Substitutions in a nanobody against bacterial translation initiation factor IF-3

The target, IF-3: MCKIMDYGKYKFEQKKKEKEAKKKQRAKMQNVKEIKFRVKIEDHDYRTKVKHIREFIEDGDKVKVWIWFRGRENVHPEIGERLAHRIIEDLSDIAKVEKPPKKEGRNMIFTLVPKQ

The starting nanobody, numbered sequentially along the chain: QVQLVETGGGLVQTGGSLRLSCKASGRTFIIVLVGWFRQAPGKERDFVAKIFAAGSKTTYADSVKGRFTISRDNASNMVYLLMNNLKPEDTAVYYCAASEYGSGDSTEPSDFNYWGQGTQVTVSS

This is the structural model for those sequences.
Amino acid sequence: MCKIMDYGKYKFEQKKKEKEAKKKQRAKMQNVKEIKFRVKIEDHDYRTKVKHIREFIEDGDKVKVWIWFRGRENVHPEIGERLAHRIIEDLSDIAKVEKPPKKEGRNMIFTLVPKQ
Amino acid sequence: QVQLVETGGGLVQTGGSLRLSCKASGRTFIIVLVGWFRQAPGKERDFVAKIFAAGSKTTYADSVKGRFTISRDNASNMVYLLMNNLKPEDTAVYYCAASEYGSGDSTEPSDFNYWGQGTQVTVSS
Repeated sequence: MCKIMDYGKYKFEQKKKEKEAKKKQRAKMQNVKEIKFRVKIEDHDYRTKVKHIREFIEDGDKVKVWIWFRGRENVHPEIGERLAHRIIEDLSDIAKVEKPPKKEGRNMIFTLVPKQ
Repeated sequence: QVQLVETGGGLVQTGGSLRLSCKASGRTFIIVLVGWFRQAPGKERDFVAKIFAAGSKTTYADSVKGRFTISRDNASNMVYLLMNNLKPEDTAVYYCAASEYGSGDSTEPSDFNYWGQGTQVTVSS
């Protein structure tokens, strides 16, 4: 029975446990910053907010990102998903995802932490 | 939950080309990173290439750089690995993998939490 165990899934679960223990220790010593994006954010404001996230991450802070939807935008969560993935990609050189994007009411929320 | 299915493997002559496909299904919006790994008999799974969900940033293992291209179709949740100028040492089972938590540094099998079942690529002399 042991030889039918999924190797990749087993290794992932082991590493996940180790990473979660490390994250708990670091979180006790971090500040948490919050930043909000309109789902229809224009490019200049986008780049300004991404620069601020970069500065927070470089300072060792955890960043909680909110993407908020107005009116009928709320029935189109895919717009927020694309924005979240764009932010994650743009910051991937210095940050990793702690909590993946999740829609909660009129907000899409995810969390970034410094890379280790 | 996310399921990954690879297709496109087969037998090809040295210098030939193949295109592998990986279809993701389920709760795919939580996936931030998709990659390809390969495993020759008796060896560890080795990193081949990865692409972020937004589809612009890619990373390649040195042994495949310039020969392989990873790409993503945002609308269909398909990730492709175009393999050109194949060599016998590229012979392996190729696995699609995905991560909810990955970063630019994620290149180890332990960084990926979803795996496909693999597709065989055999490059003959």

Nothing here is measured in a lab: every structure and every outcome is a computed prediction.

Round 1. Assuming the binder acquires F52Y+N113V, the complex is predicted to be less stable, so the starting design remains the template. Binder F52, in CDR2, rests against E89 and S92 on a target helix, and N113, in CDR3, against target F12. The variant has no reliable pose, so its contacts cannot tell us which substitution is responsible.

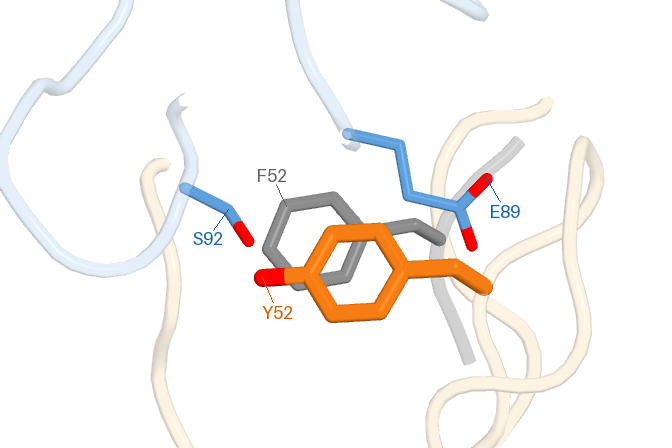
F52Y beside target E89 and S92, with the old side chain in gray, the new in orange and target residues in blue. Each close-up shows one of several predicted models, with close polar atoms joined by dashes; the text goes by what most predictions agree on, which may be fewer bonds.

Round 2. S56R+E108R seems to enhance predicted affinity greatly, and becomes the template. In CDR2, S56 hydrogen-bonds to target E89. Arginine keeps the backbone bond and forms salt bridges with both E89 and D90, despite the nearby positive charge of target R86. Binder position 108 makes no lasting contact before or after, so the salt bridges are the likelier explanation, though the substitutions are not tested apart.

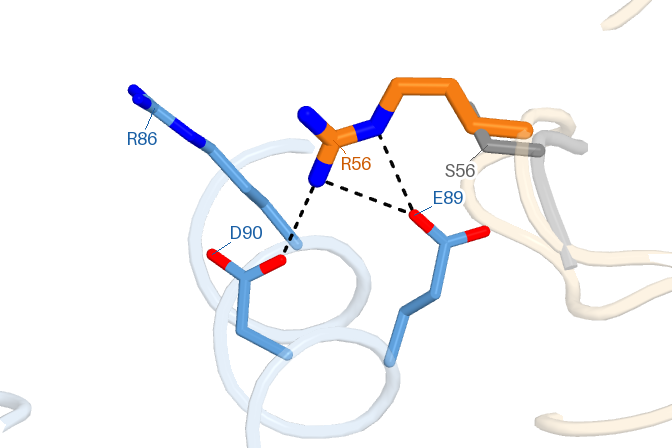
S56R with target R86, E89 and D90.

Round 3. Given I31T+S103W, the variant is expected to bind far more weakly than the template. In CDR1, the backbone hydrogen bond from I31 to target H85 dwindles to a glancing contact. In CDR3, tryptophan lies against target K96 and K115 as serine does, but binder Y101 loses its packing on target P100, and D105 its packing on K115. The bulky ring may displace the loop.

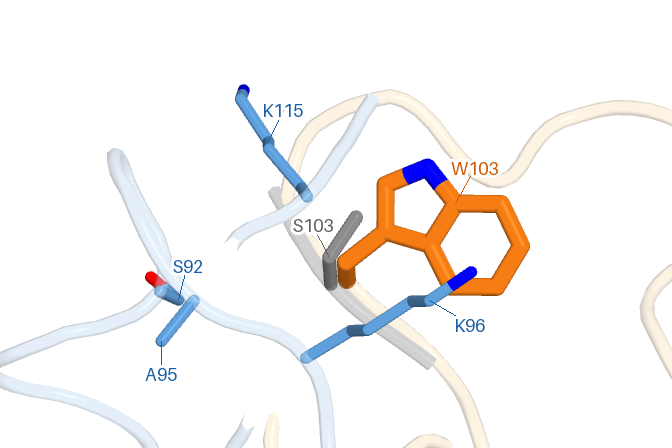
S103W with target S92, A95, K96 and K115.

Round 4. For G102R+G104A, predicted binding is much weaker than the template's. Both glycines lie in CDR3: G102 grazes target K96 and V97, and G104 makes a backbone-to-backbone hydrogen bond with target S92. No dependable pose emerges. Arginine beside K96 could bring crowding and charge repulsion, but this round cannot apportion blame.

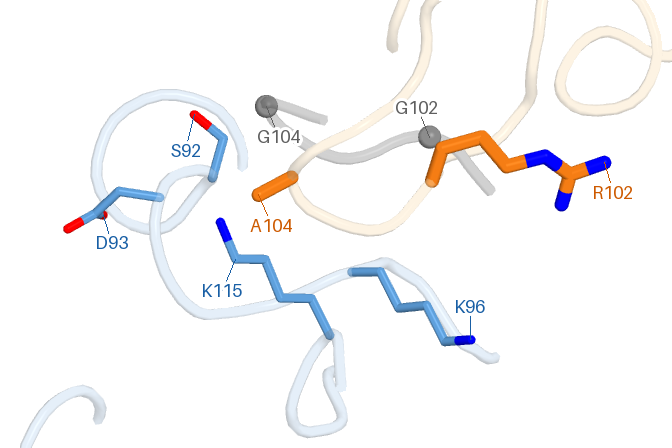
G102R+G104A laid onto the template's pose, with target S92, D93, K96 and K115.

Round 5. With F29S+Y101T, the modelled complex is more stable, and both substitutions are carried forward. At CDR1 position 29, serine keeps the contact with target E81 and the backbone bond to H85, and trades packing on P101 for a hydrogen bond to its backbone. In CDR3, Y101 lies against target E98 and P100, whereas threonine settles on V97. A short, branched side chain may fit that target strand better.

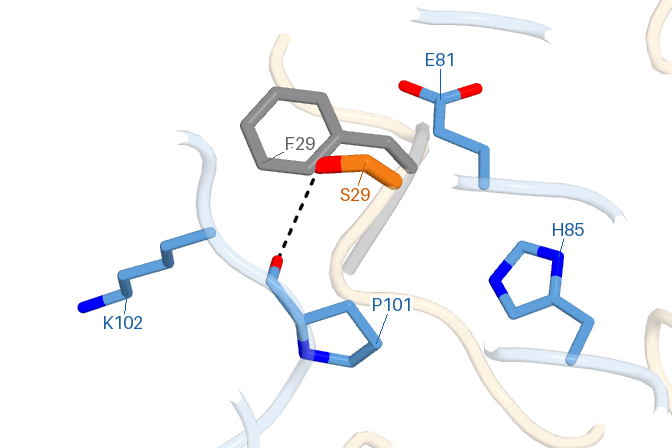
F29S with target E81, H85, P101 and K102.

Round 6. A54G+R56G appears to diminish predicted affinity, and the template stands. In CDR2, A54 packs against target H85 and E89, which glycine only brushes. G56 retains the backbone bond to E89 but has no side chain to pair with E89 and D90. Either loss could matter.

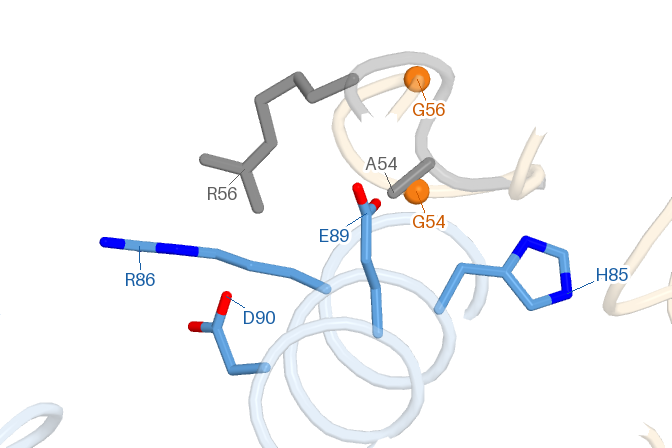
A54G+R56G with target H85, R86, E89 and D90.

Round 7. Given R27D+R56E, we expect binding to fall short of the template's. CDR1 position 27 goes from no stable contact to a faint one with target K102, and binder T28 gains a hydrogen bond to target E81. E56 still touches target E89, but puts a negative charge by two acids and forfeits the salt bridges. Both replacements of R56 so far suggest that its positive charge is useful.

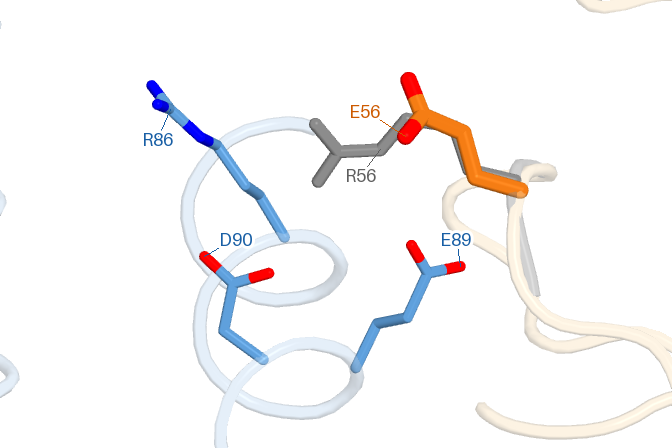
R56E with target R86, E89 and D90.

Round 8. V34T+G104A is predicted to bind more strongly, and becomes the template. Position 34, in CDR1, has no persistent target contact with either residue. A104 keeps the backbone bond to target S92 and adds packing against it, while binder T101 gains a backbone-to-backbone bond with target V97. The methyl group may fill a small gap and steady CDR3, although V34T could help indirectly. In hindsight, G102R is the main suspect in round 4.

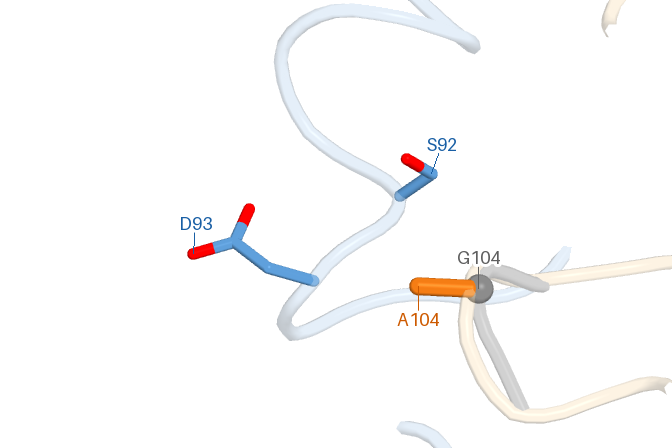
G104A with target S92 and D93.

Round 9. If the binder takes on R56G+A104R, the computed complex is far less stable, and the template is kept. The substitutions remove the salt bridges to target E89 and D90 and put a long side chain where alanine meets target S92. No credible pose remains. Since R56G still allowed one in round 6, arginine is probably too large for position 104.

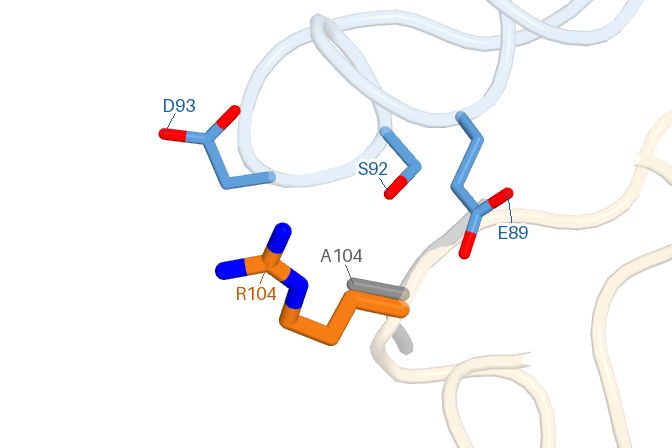
A104R with target E89, S92 and D93.

Round 10. S29F+S103T seems to leave predicted affinity about intact, so it is not adopted. F29 regains packing on target P101, and T103 contacts target K96 and K115 as serine does. Elsewhere, binder V32 loses its packing on target V97, T101 its backbone bond to V97, and K57 its bond to target S92. The contacts do not explain why this costs so little. That phenylalanine can return hints that Y101T mattered more in round 5.

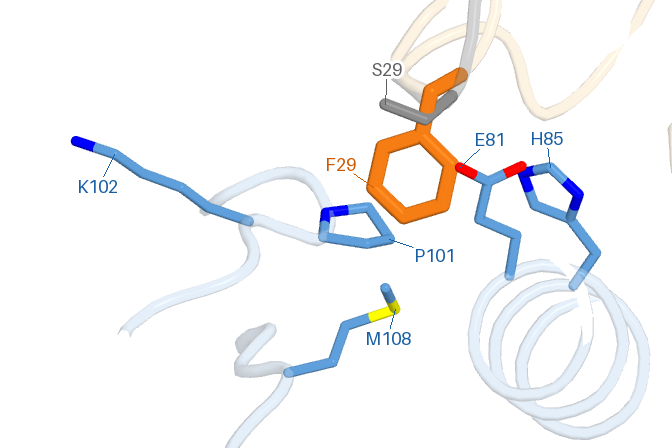
S29F with target E81, H85, P101, K102 and M108.

Round 11. Given G102W+D105Y, the variant is expected to fall far below the template in binding. In the template's CDR3, G102 skims target K96 and D105 forms a salt bridge with target K115. The variant cannot be placed with confidence. Tyrosine cannot supply that charge pair, and both large residues tried at 102 now coincide with a lost pose, suggesting little room there.

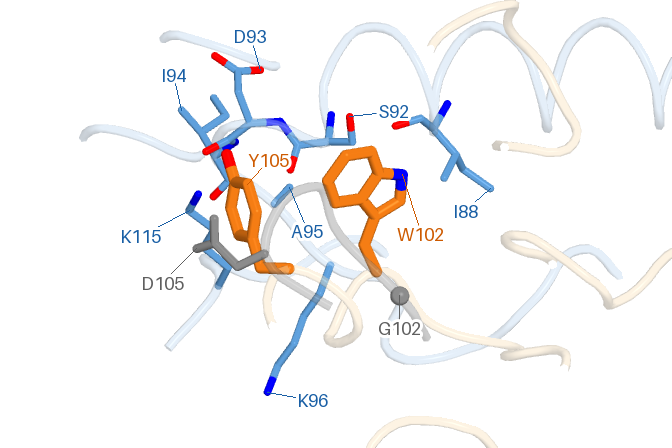
G102W+D105Y laid onto the template's pose, with target I88, S92, D93, I94, A95, K96 and K115.

Round 12. For S29G+K57Q, modelled binding is on par with the template's, which stays. G29 gives up contact with target E81 but keeps the backbone bond to H85. In CDR2, Q57 preserves lysine's packing and hydrogen bonds with target E89, losing only the bond to S92. A positive charge appears dispensable at 57.

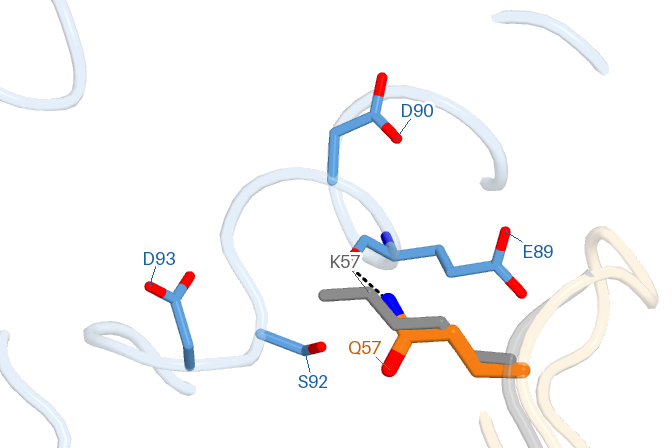
K57Q with target E89, D90, S92 and D93.

Round 13. Assuming S29G+I30V, the complex is predicted to be about as stable as before, and the template is unchanged. G29 again holds target H85 through its backbone. Next to it, valine covers target P100 as isoleucine does, so a slightly smaller hydrophobic side chain seems sufficient against the proline ring.

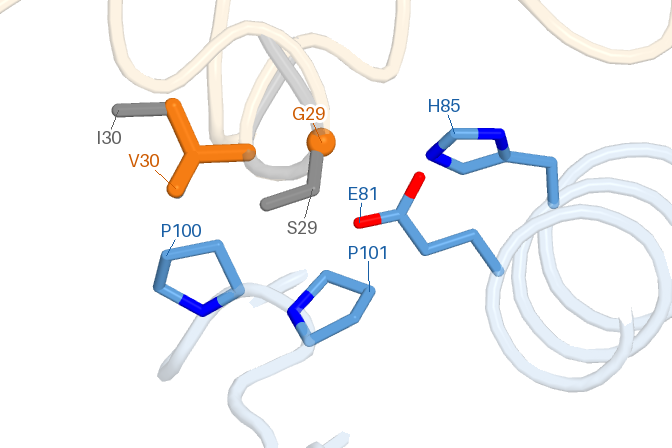
S29G+I30V with target E81, H85, P100 and P101.

Round 14. S103D+D105Q seems to lower predicted affinity, and is set aside. D103 sits against target K96 and K115 but forms no salt bridge with either. Q105 reduces the salt bridge with K115 to a hydrogen bond, and binder T101 loses its backbone bond to target V97. Moving the acid along CDR3 apparently does not replace the original pairing.

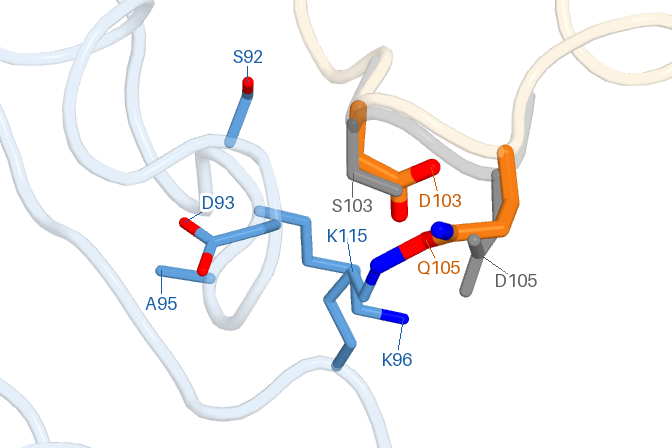
S103D+D105Q with target S92, D93, A95, K96 and K115.

Round 15. Given V32W+F52H, expected binding drops far short of the template's. Binder V32, in CDR1, normally nestles against target I88 and V97, and binder F52 against target E89 and S92. The variant is modelled in a different pose, with W32 against the target's H52 and F56 and hydrogen-bonded to its E55, which the binder's new histidine just grazes. Tryptophan may be too big for valine's hydrophobic site, though the loss of F52 could also contribute.

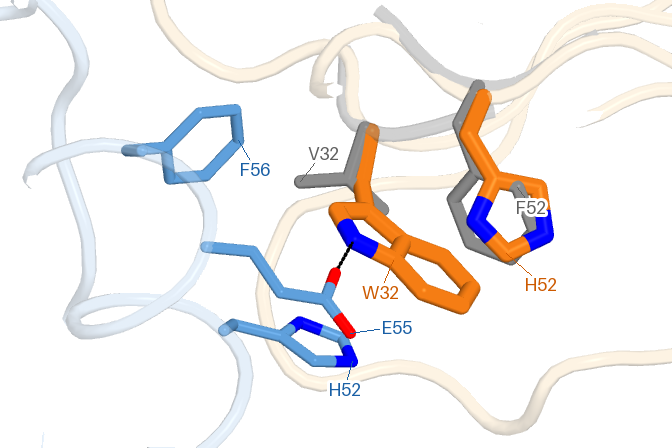
V32W+F52H, with the old binder laid onto the new pose, near target H52, E55 and F56.

Round 16. With I30Y+F52D, predicted binding is much weaker than the template's, which again stays. No trustworthy pose is found. Tyrosine adds bulk where I30 meets target P100, and aspartate replaces the ring of F52 with a negative charge next to target E89. Crowding and repulsion are both plausible.

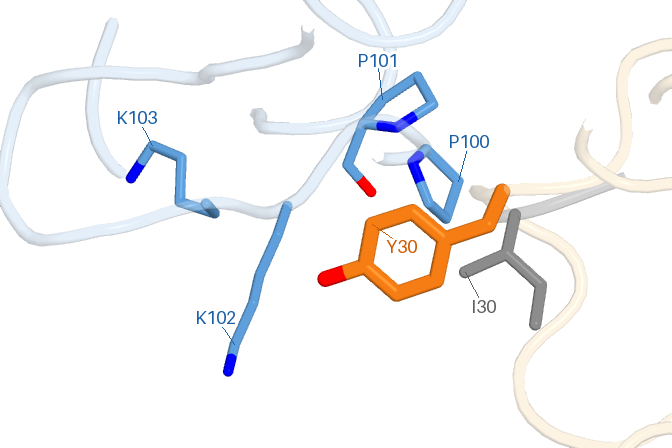
I30Y laid onto the template's pose, with target P100, P101, K102 and K103.

Round 17. Should the binder acquire I30T+F52Y, the computed complex is far less stable, and neither substitution is kept. T30 still meets target P100, and Y52 still meets target E89 and S92, with only the packing of binder A104 on S92 lost. The contacts hardly explain so large a drop. Each substitution introduces a hydroxyl into a previously nonpolar side chain, which may be costly to bury.

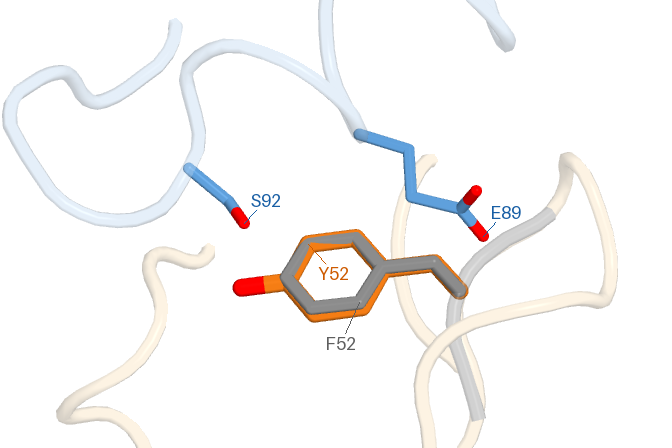
F52Y with target E89 and S92.

Round 18. S29T+A54G appears to leave predicted affinity much as it is, so the template stands. T29 adds a hydrogen bond to target E81 and packing on P101, while G54 loosens its contact with target H85 and E89. The effects may cancel, or both may be small, which would point to R56G as the main cost in round 6.

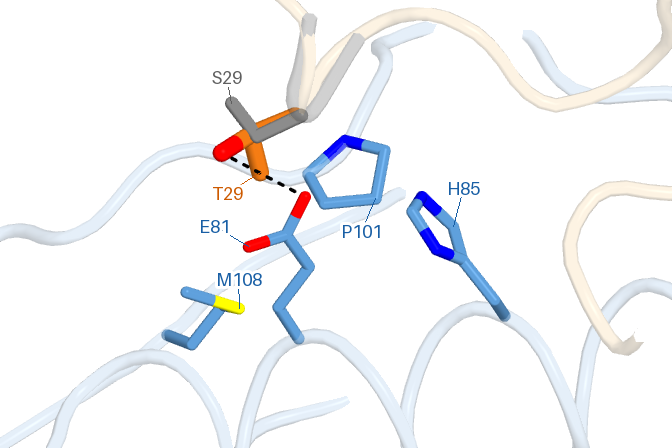
S29T with target E81, H85, P101 and M108.

The best design overall comes from round 8. It carries F29S+V34T+S56R+Y101T+G104A+E108R, has a confidently modelled interface, and is predicted to bind far better than the start.

Its sequence: QVQLVETGGGLVQTGGSLRLSCKASGRTSIIVLTGWFRQAPGKERDFVAKIFAAGRKTTYADSVKGRFTISRDNASNMVYLLMNNLKPEDTAVYYCAASETGSADSTRPSDFNYWGQGTQVTVSS

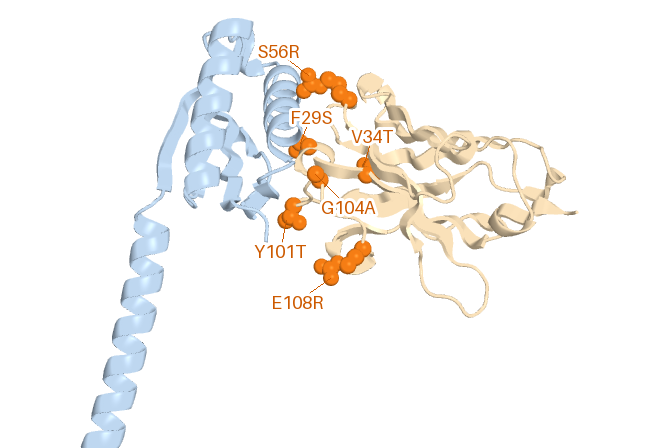
The final complex, with the target in pale blue, the binder in pale orange and side chains that differ from the start as orange spheres.

The predictions favor a binder that grips the target helix from E81 to S92, together with the neighboring strand and K115. They favor arginine at binder position 56, facing target E89 and D90, and aspartate at 105, facing target K115. They also favor nonpolar packing: isoleucine or valine at 30 on target P100, valine at 32 on I88 and V97, and phenylalanine at 52 on E89 and S92. CDR3 fares best with small residues, namely threonine at 101, glycine at 102, serine or threonine at 103 and alanine at 104, with backbone bonds to target V97 and S92.

Binder position 29 accepts varied side chains while its backbone holds target H85, and 57 accepts glutamine. The predictions disfavor bulky residues at 32 and 102 to 104, polar replacements at 30 and 52, and loss of either charged anchor. Because substitutions always come in pairs here, each of these single-position preferences is an inference.